Side-chain swaps in a minibinder against a Uma2 family endonuclease

The site on this Uma2 family endonuclease from Thiotrichales posed a problem of mixed chemistry. Aromatic and aliphatic side chains lay among charged groups, and much of the surface was loop, so a helical binder had to cover nonpolar patches while accommodating charges and exposed backbone. Nothing was tested in the laboratory: all structures and effects on binding were computed.

Target sequence: MSSVALIAKPHRWTRVEYERMIETGVFDPDARFELIDGEIIDMTPQGSYHATSIQVMAEYIRDLFGAGYHVRTQMPLALGADSEPEPDLAVVTGGFMDYRDAHPQIAALVVEVANSTLAYDRLKANTYARHFIPEYWLVNLKEHCLEVFQHPENGRYTSYRSLKAGGVFVCGNGKEVLVDSVLL

Starting binder, 89 residues: MKFSKEEVEEIRKKARELFEKVKDYSSPSFIKALERIVDRILDDPENEEGIRFIKASLEEVKERGFKSEEEIRAFITNFMAALLLFVER

The two are predicted to dock like this:
């Protein structure tokens, strides 16, 4: 491979290549990454408030979806050929043992909790929409609001709402959600 | 023809020098991964094709230089992608 090929344009990573890199052990085992639209992205370290918020939200969301679903926290989703995000929460059909040998390829709901990464997490909405994730919630800790993205079409969500405490909306499963139950 | 231990160590030093110069255009974790895969190839004396590829690539980049930040980012990702082919043989 000539030097021209090495510098022409950045390589777009496939999910197969990314998973192979993990298998080879070239990554630090303590480093956390995700693959988004062909790019390997370092994940931001989390504090105790963020981690606690995720667990409290997981309890609420588990009850919201009920039987037939499980809630995954900070685990990979295998989205098509070029994306493997690790969202803070994902609602997935079945139980954990159904995914013992492969990551889920879709989720009924994805939730990200963000403060310093808001611009990045808003851009991730387009990634989730392109892979037909029907609903994405961005818990905006900076503005103290819940950003709700619904109805993916042509690589973006066509419905968007920013809701504060006291707000109510309808989740894609048909149930009403009190924003106060998600914004802690 | 296999590479001597001295030749391999010179290649390793040149790789580290390049990675130090370009480190700000990638994450520290990705740069460390580049160092690890380079070491894995260089530590296998039977991997003559891999060692030759590393040597040639470092020489070409040093001689040409980078003309933009995009070229640096392209090098980092494409070099890693190419190196992975030599550890899967």
């Amino acid at each position: 491979m000539s030097s021209v090929a090495l510098i022409a344009k950045p390589h777009r990573w496939t999910r197969v290549e990314y998973e192979r890199m993990i298998e080879t052990g070239v990554f630090d085992p303590d480093a956390r990454f995700e693959l988004i639209d062909g790019e390997i992205i370092d994940m931001t370290p989390q504090g105790s408030y963020h981690a606690t918020s995720i667990q409290v939200m997981a309890e609420y969301i588990r009850d919201l979806f009920g039987a037939g679903y499980h809630v995954r926290t900070q685990m990979p989703l295998a989205l098509g050929a070029d994306s493997e995000p690790e969202p803070d929460l994902a609602v997935v059909t079945g139980g954990f043992m159904d995914y013992r040998d492969a990551h889920p390829q879709i989720a009924a709901l994805v939730v990200e909790v963000a403060n310093s990464t808001l611009a990045y997490d808003r851009l991730k909405a387009n990634t989730y929409a392109r892979h037909f994730i029907p609903e994405y919630w961005l818990v905006n800790l900076k503005e103290h609001c819940l950003e709700v993205f619904q109805h993916p079409e042509n690589g973006r969500y066509t419905s968007y709402r920013s809701l504060k405490a006291g707000g109510v909306f309808v989740c894609g499963n048909g149930k009403e959600v009190l924003v106060d139950s998600v914004l802690l | 023809m296999k590479f001597s231990k001295e030749e391999v160590e010179e290649i390793r030093k040149k790789a580290r020098e390049l990675f130090e110069k370009v480190k700000d255009y990638s994450s520290p974790s990705f740069i460390k991964a580049l160092e690890r895969i380079v070491d894995r190839i260089l530590d296998d004396p039977e991997n003559e094709e891999g060692i030759r590829f590393i040597k040639a690539s470092l020489e070409e980049v040093k001689e040409r230089g980078f003309k933009s930040e995009e070229e640096i980012r392209a090098f980092i990702t494409n070099f890693m992608a190419a190196l992975l082919l030599f550890v899967e043989r």

Each trial made one or two swaps in the incumbent, the best design up to that point, and was compared with it.

Trial 1 combined Ser27→Gln and Met80→Arg, and the variant was far less likely to bind, by the model. Binder Ser27, in a loop, had hydrogen-bonded to target Asp42, while Met80 in helix 4 had rested against target Trp13 and Met21. The variant could not be placed reliably on the target. Forcing a charge into that nonpolar patch was a plausible cause, but the longer side chain at 27 could also have contributed.

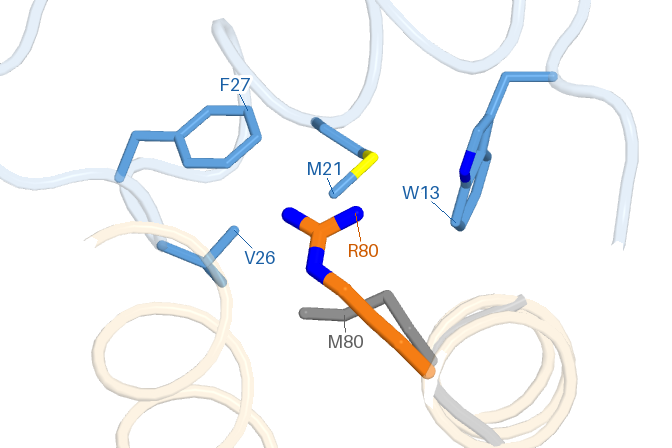
Met80→Arg, overlaid on the earlier pose near target Trp13, Met21, Val26 and Phe27, with the old side chain gray, the new one orange and target residues blue. Each close-up shows one of several predicted models, with close polar atoms joined by dashes; a bond that most other predictions lack is treated as absent in the text.

Trial 2, Ala56→Asn, left predicted binding about the same. Neither residue at this helix 3 position kept a consistent contact with the target, so the added amide apparently had nothing to engage.

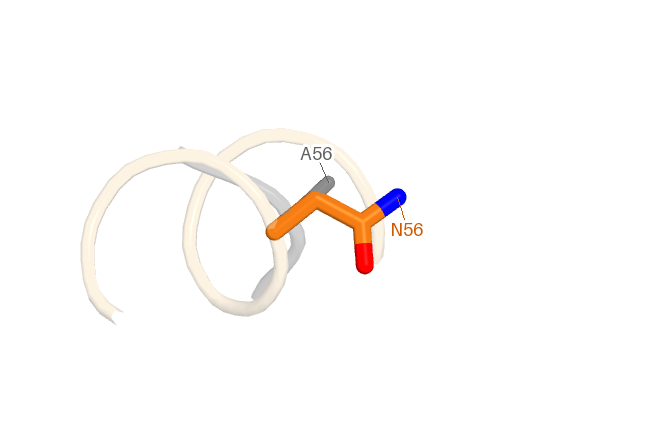
Ala56→Asn, with no target residue near enough to be drawn.

In trial 3, Arg36→Lys was expected neither to help nor to hurt. The arginine, in helix 2, had touched target Val26 and Asp28 and hydrogen-bonded to the backbone of Phe27. Lysine retained the positive charge but only the Val26 contact, suggesting that the other interactions added little.

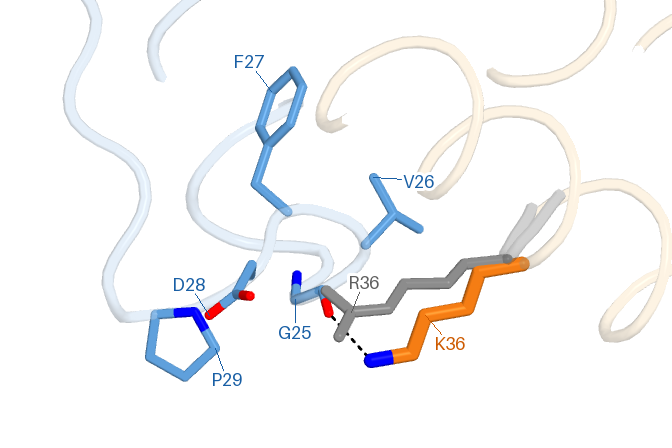
Arg36→Lys beside the target segment from Gly25 to Pro29.

Trial 4 introduced Ala33→Lys and gave a far poorer predicted binder. The alanine's methyl group, on helix 2, had sat against target Val26 and Phe27. With lysine, the model found no dependable arrangement of the complex. A long, charged side chain probably could not fit against this close, hydrophobic surface.

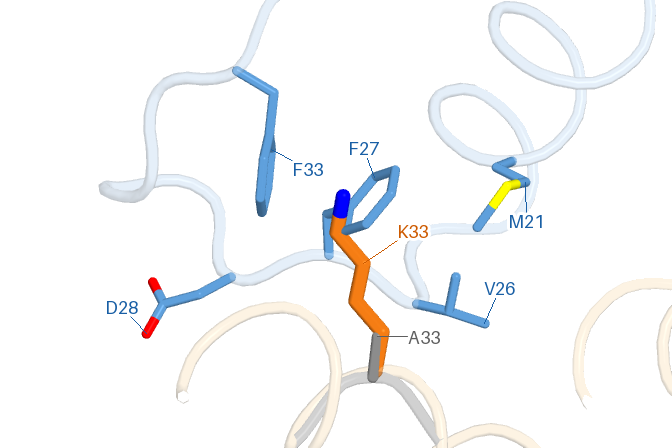
Ala33→Lys, overlaid on the earlier pose near target Met21, Val26, Phe27, Asp28 and Phe33.

Trial 5 paired Arg64→Lys with Asn78→Phe, a combination expected to hurt binding. Binder Asn78, in helix 4, had hydrogen-bonded to the backbone of target Leu6 and Lys9 and touched Leu6 and His11. Phenylalanine lay against Ile7 and His11 but could form neither bond. Position 64, in helix 3, shifted from target Ile7 to Leu6. Binder Phe66 and Glu71 also lost Ile7, and Glu60 lost its bond to the target Ser3 backbone, suggesting that the target's N-terminal segment had been rearranged.

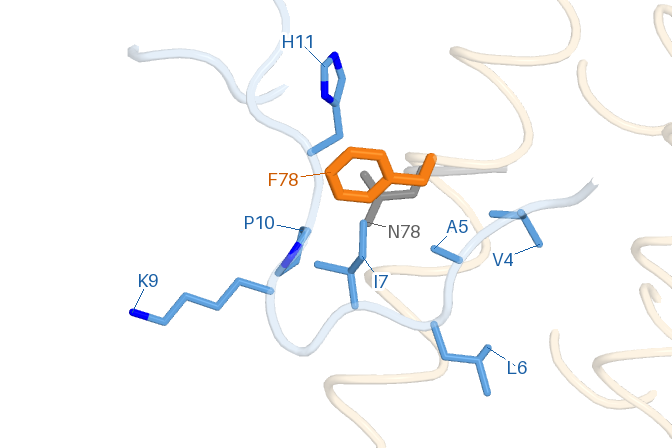
Asn78→Phe among target Val4 to Ile7 and Lys9 to His11.

Trial 6, with Arg64→Gln and Asn78→Leu, also yielded a poorer predicted binder. Leucine met target Ile7 and His11 without the backbone bonds, Gln64 moved to Leu6, and the same neighboring contacts disappeared. New contacts from binder Ser29 to target Asp42, and from binder Phe53 to target Met1 and Ser2, did not compensate. Both trials pointed to a need for a polar amide at 78, although both also removed Arg64, leaving the cause unresolved.

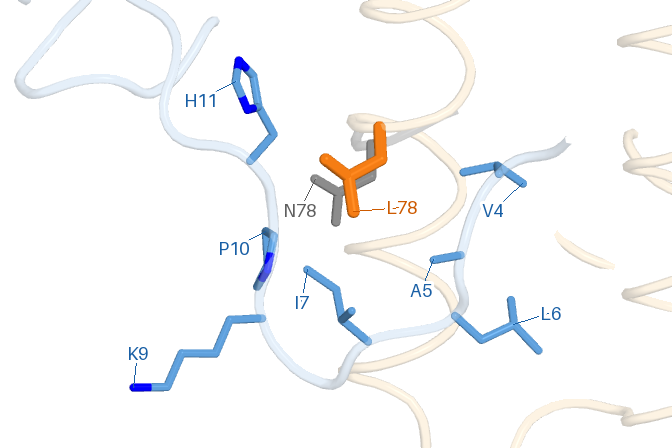
Asn78→Leu among target Val4 to Ile7 and Lys9 to His11.

Trial 7 combined Ala33→Gly and Ala81→Lys; the variant was more likely to bind, by the model, and became the incumbent. Glycine only grazed target Val26 and Phe27. Lys81, in helix 4, lay against target His11 and Trp13, as alanine had. Its longer chain could plausibly cover more of those rings and bring a positive charge near target Glu17, though no salt bridge was seen. Binder Ser29 gave up target Phe33 and gained hydrogen bonds to Asp42, while binder Arg36 lost target Asp28 and Glu60 lost its bond to the Ser3 backbone. Neither swap could be credited separately.

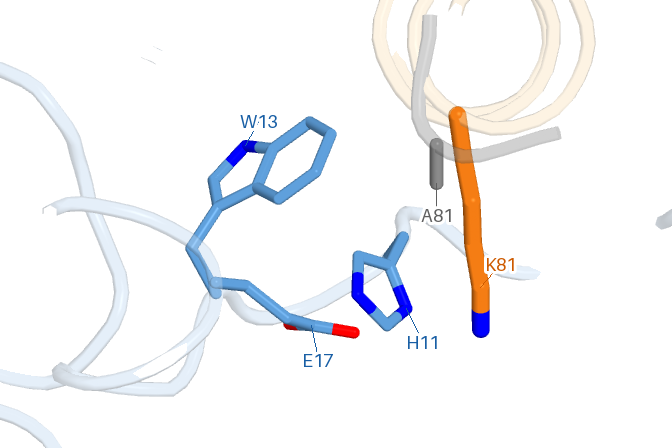
Ala81→Lys beside target His11, Trp13 and Glu17.

In trial 8, Glu70→Lys together with Lys81→Glu was expected to hurt greatly. Binder Glu70, in helix 4, had rested on target Pro10, whereas lysine only brushed Ala8, Lys9 and Pro10. Glu81 still touched target His11 and Trp13 and even hydrogen-bonded to His11, but it placed a negative charge close to Glu17. Repulsion there may have outweighed that bond and a new salt bridge from binder Lys32 to target Asp28, although the swap at 70 could have shared the cost.

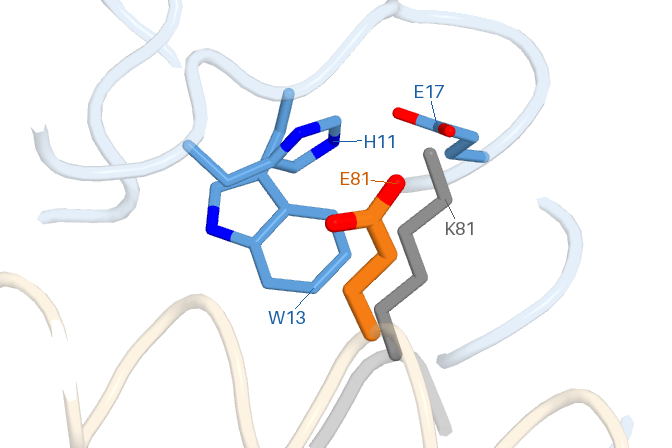
Lys81→Glu, from the paired swap, beside target His11, Trp13 and Glu17.

Trial 9 made Lys81→Glu alone, and the result was a far poorer predicted binder. Here glutamate made no lasting contact with the target, giving up lysine's contacts with His11 and Trp13. Binder Glu70 also lost target Pro10, Asn78 lost Ile7, and Ser29 lost its backbone bond to Asp42. This charge reversal was thus sufficient for a large predicted loss, consistent with an acid being unwelcome near target Glu17.

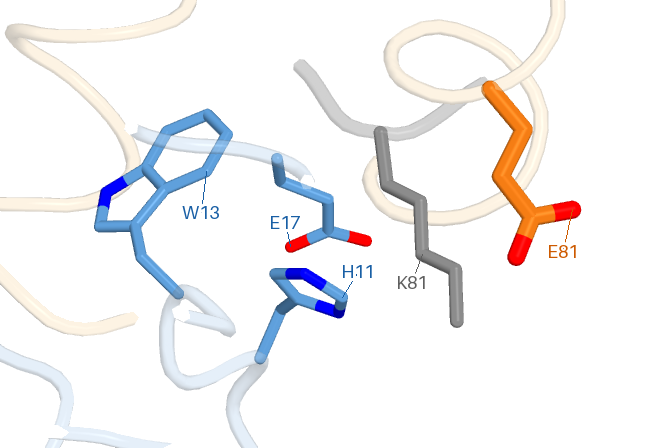
Lys81→Glu, as a single swap, beside target His11, Trp13 and Glu17.

Trial 10, Glu60→Ser, produced an about equally good predicted binder. In the incumbent, this helix 3 glutamate had hydrogen-bonded to target Ser3 and touched Ala5. The shorter serine scarcely reached Ser3, and binder Asn78 lost target Ile7. Contacts so near the target's chain end, which may be mobile, seemed dispensable.

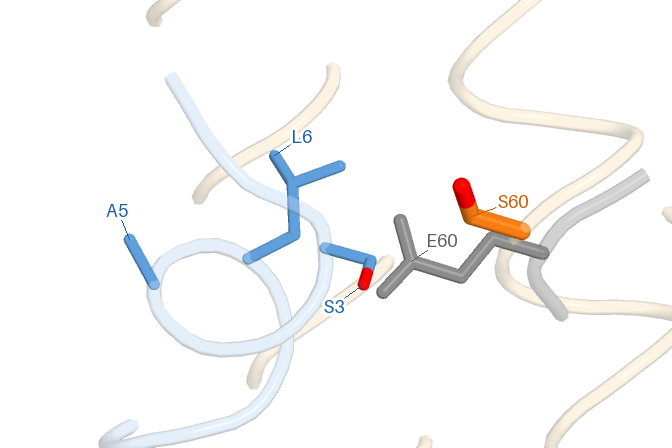
Glu60→Ser near target Ser3, Ala5 and Leu6.

With Glu70→Ser in trial 11, the design was less likely to bind, by the model. Serine lost the contact with target Pro10 and only skimmed Ala8. Farther away, binder Arg36 traded a bond to the target Gly25 backbone for a salt bridge with Asp28, and binder Glu88 lost its salt bridge to target Arg20. Glutamate's reach to the proline ring may have mattered, as may its charge near target Lys9, but the distant changes had no obvious explanation.

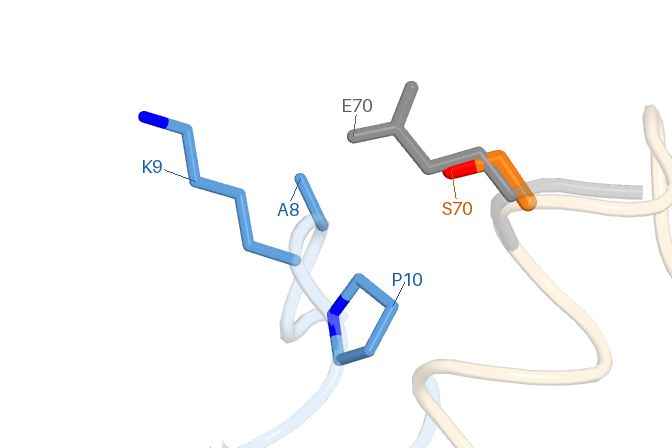
Glu70→Ser near target Ala8, Lys9 and Pro10.

Trial 12 joined Glu70→Asp to Ala74→Val, and the variant was far less likely to bind, by the model. Aspartate kept the charge but, being one carbon shorter, no longer held any target contact. Binder Ala74, a turn along helix 4, had fitted against target Lys9 and Pro10; valine touched Ala5 and Ala8 as well. Binder Asn78 gained a bond to the target His11 backbone, while Phe75 lost target Val4. The added contacts may have reflected crowding by the branched valine, but its effect could not be separated from the shortening at 70.

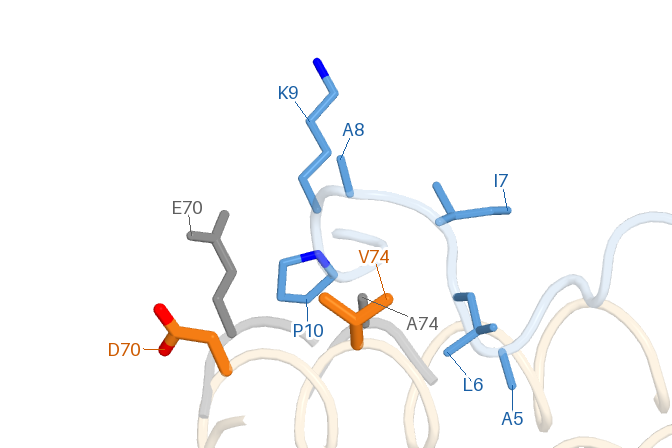
Ala74→Val and Glu70→Asp along the target segment from Ala5 to Pro10.

Trial 13 made Pro28→Lys, which was expected to help and gave a new incumbent, retaining Gly33 and Lys81. The proline, at the start of helix 2, had made only glancing contact with target Asp42. Lys28 hydrogen-bonded to that residue through its backbone. Binder Ser29 regained target Phe33, while Ser27 lost its own bond to Asp42. Proline lacks a backbone NH, so the gain probably came from providing that donor to the carboxylate. The positive charge may have assisted, but no salt bridge appeared.

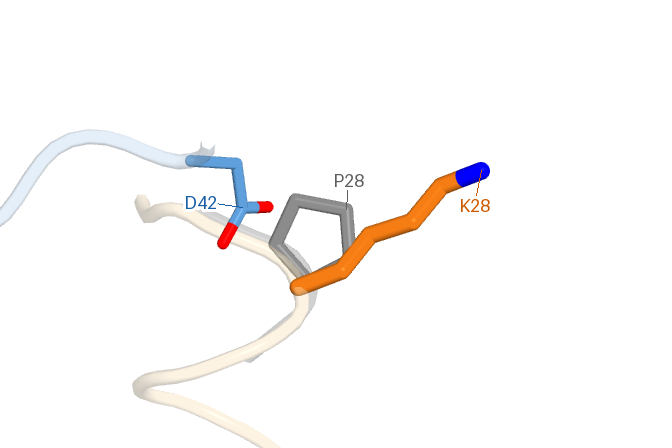
Pro28→Lys beside target Asp42.

Trial 14 combined Ser57→Asn and Glu88→Thr, with no clear change in predicted binding. Binder Ser57, in helix 3, had lacked a regular partner, whereas asparagine bonded to the target Ser3 backbone. Threonine, in the binder's C-terminal loop, gave up glutamate's salt bridge to target Arg20 and its contact with Thr24. Target Ile7 also moved from binder Asn78 to Arg64, Phe66 and Glu71. Either the gains and losses offset each other or none mattered much.

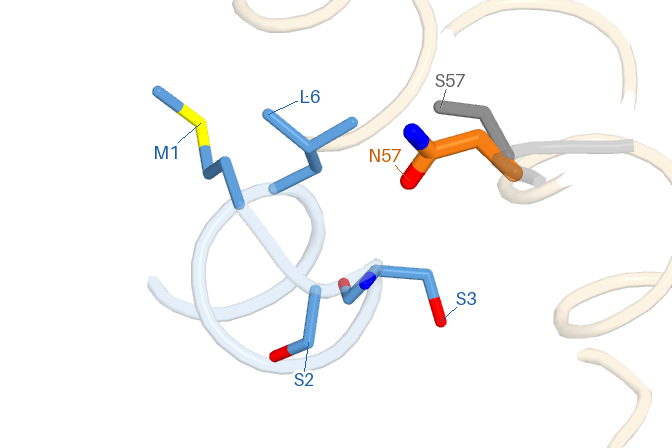
Ser57→Asn, from the paired swap, near target Met1, Ser2, Ser3 and Leu6.

In trial 15, Ser57→Asn alone was expected neither to help nor to hurt. Asparagine hydrogen-bonded to target Ser3 and the Val4 backbone, and Val4 exchanged binder Phe53 for Asn78. Extra bonds to the target's N-terminus therefore brought no evident benefit, which suggested that the Glu88 salt bridge lost in trial 14 had also been worth little.

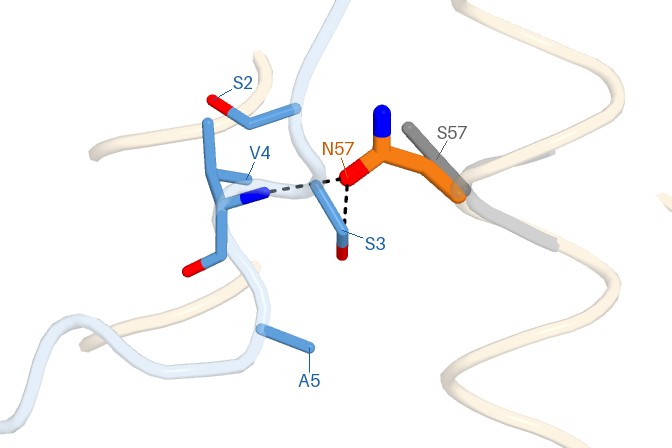
Ser57→Asn, as a single swap, near target Ser2 to Ala5.

Trial 16 revisited Ala56→Asn in the current incumbent, which remained about as likely to bind, by the model. As in trial 2, neither side chain engaged the target persistently, and the swap was not kept.

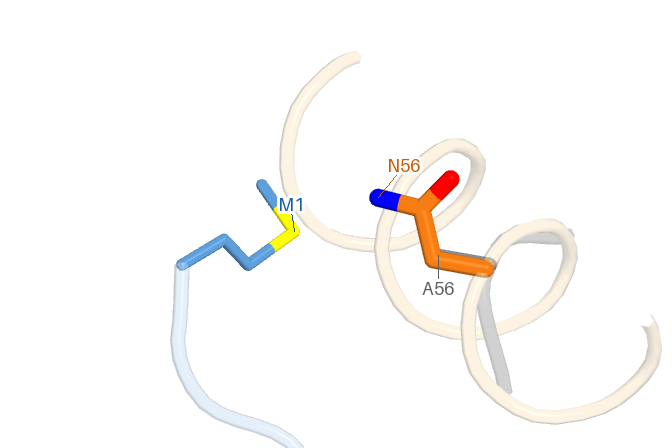
Ala56→Asn near target Met1.

The best design overall came from trial 13 and carried Pro28→Lys, Ala33→Gly and Ala81→Lys. It was a far better predicted binder than the starting design, and its interface was modelled with confidence.

Final binder: MKFSKEEVEEIRKKARELFEKVKDYSSKSFIKGLERIVDRILDDPENEEGIRFIKASLEEVKERGFKSEEEIRAFITNFMKALLLFVER

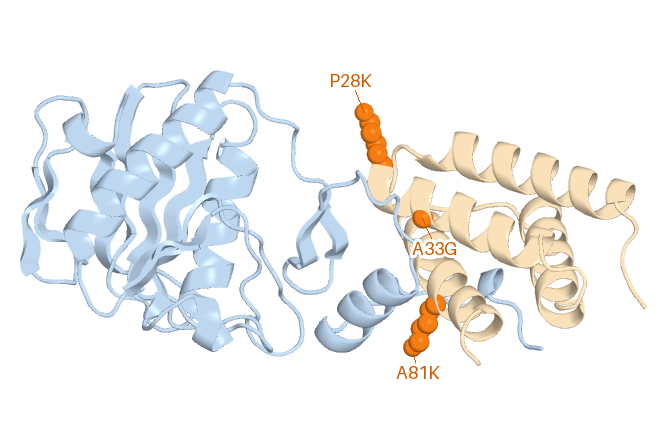
The whole final complex, with the target pale blue, the binder pale orange and the side chains that differ from the start as orange spheres.

Overall, the predictions favored an interface carried by helices 2 and 4. In helix 2, they favored a residue with a backbone NH at 28, joining Ser29 in bonding to target Asp42, and a very small residue at 33, where lysine was strongly disfavored. In helix 4, they favored lysine over glutamate at 81, against target His11 and Trp13 and near Glu17, and a glutamate at 70 that reached Pro10. Binder Phe30, Met80 and Leu84 supplied nonpolar cover for target Trp13, though Phe30 and Leu84 were never varied.

On the weaker evidence of paired swaps, the predictions favored keeping a small residue at 74, an amide at 78 to bond with the target's backbone, and an uncharged, nonpolar side chain at 80. The swaps tried at 36, 56, 57, 60 and 88 made little predicted difference. The changes to avoid, by the model, were an acid near target Glu17, a long charged side chain against target Val26 and Phe27, and loss of the contact with target Pro10.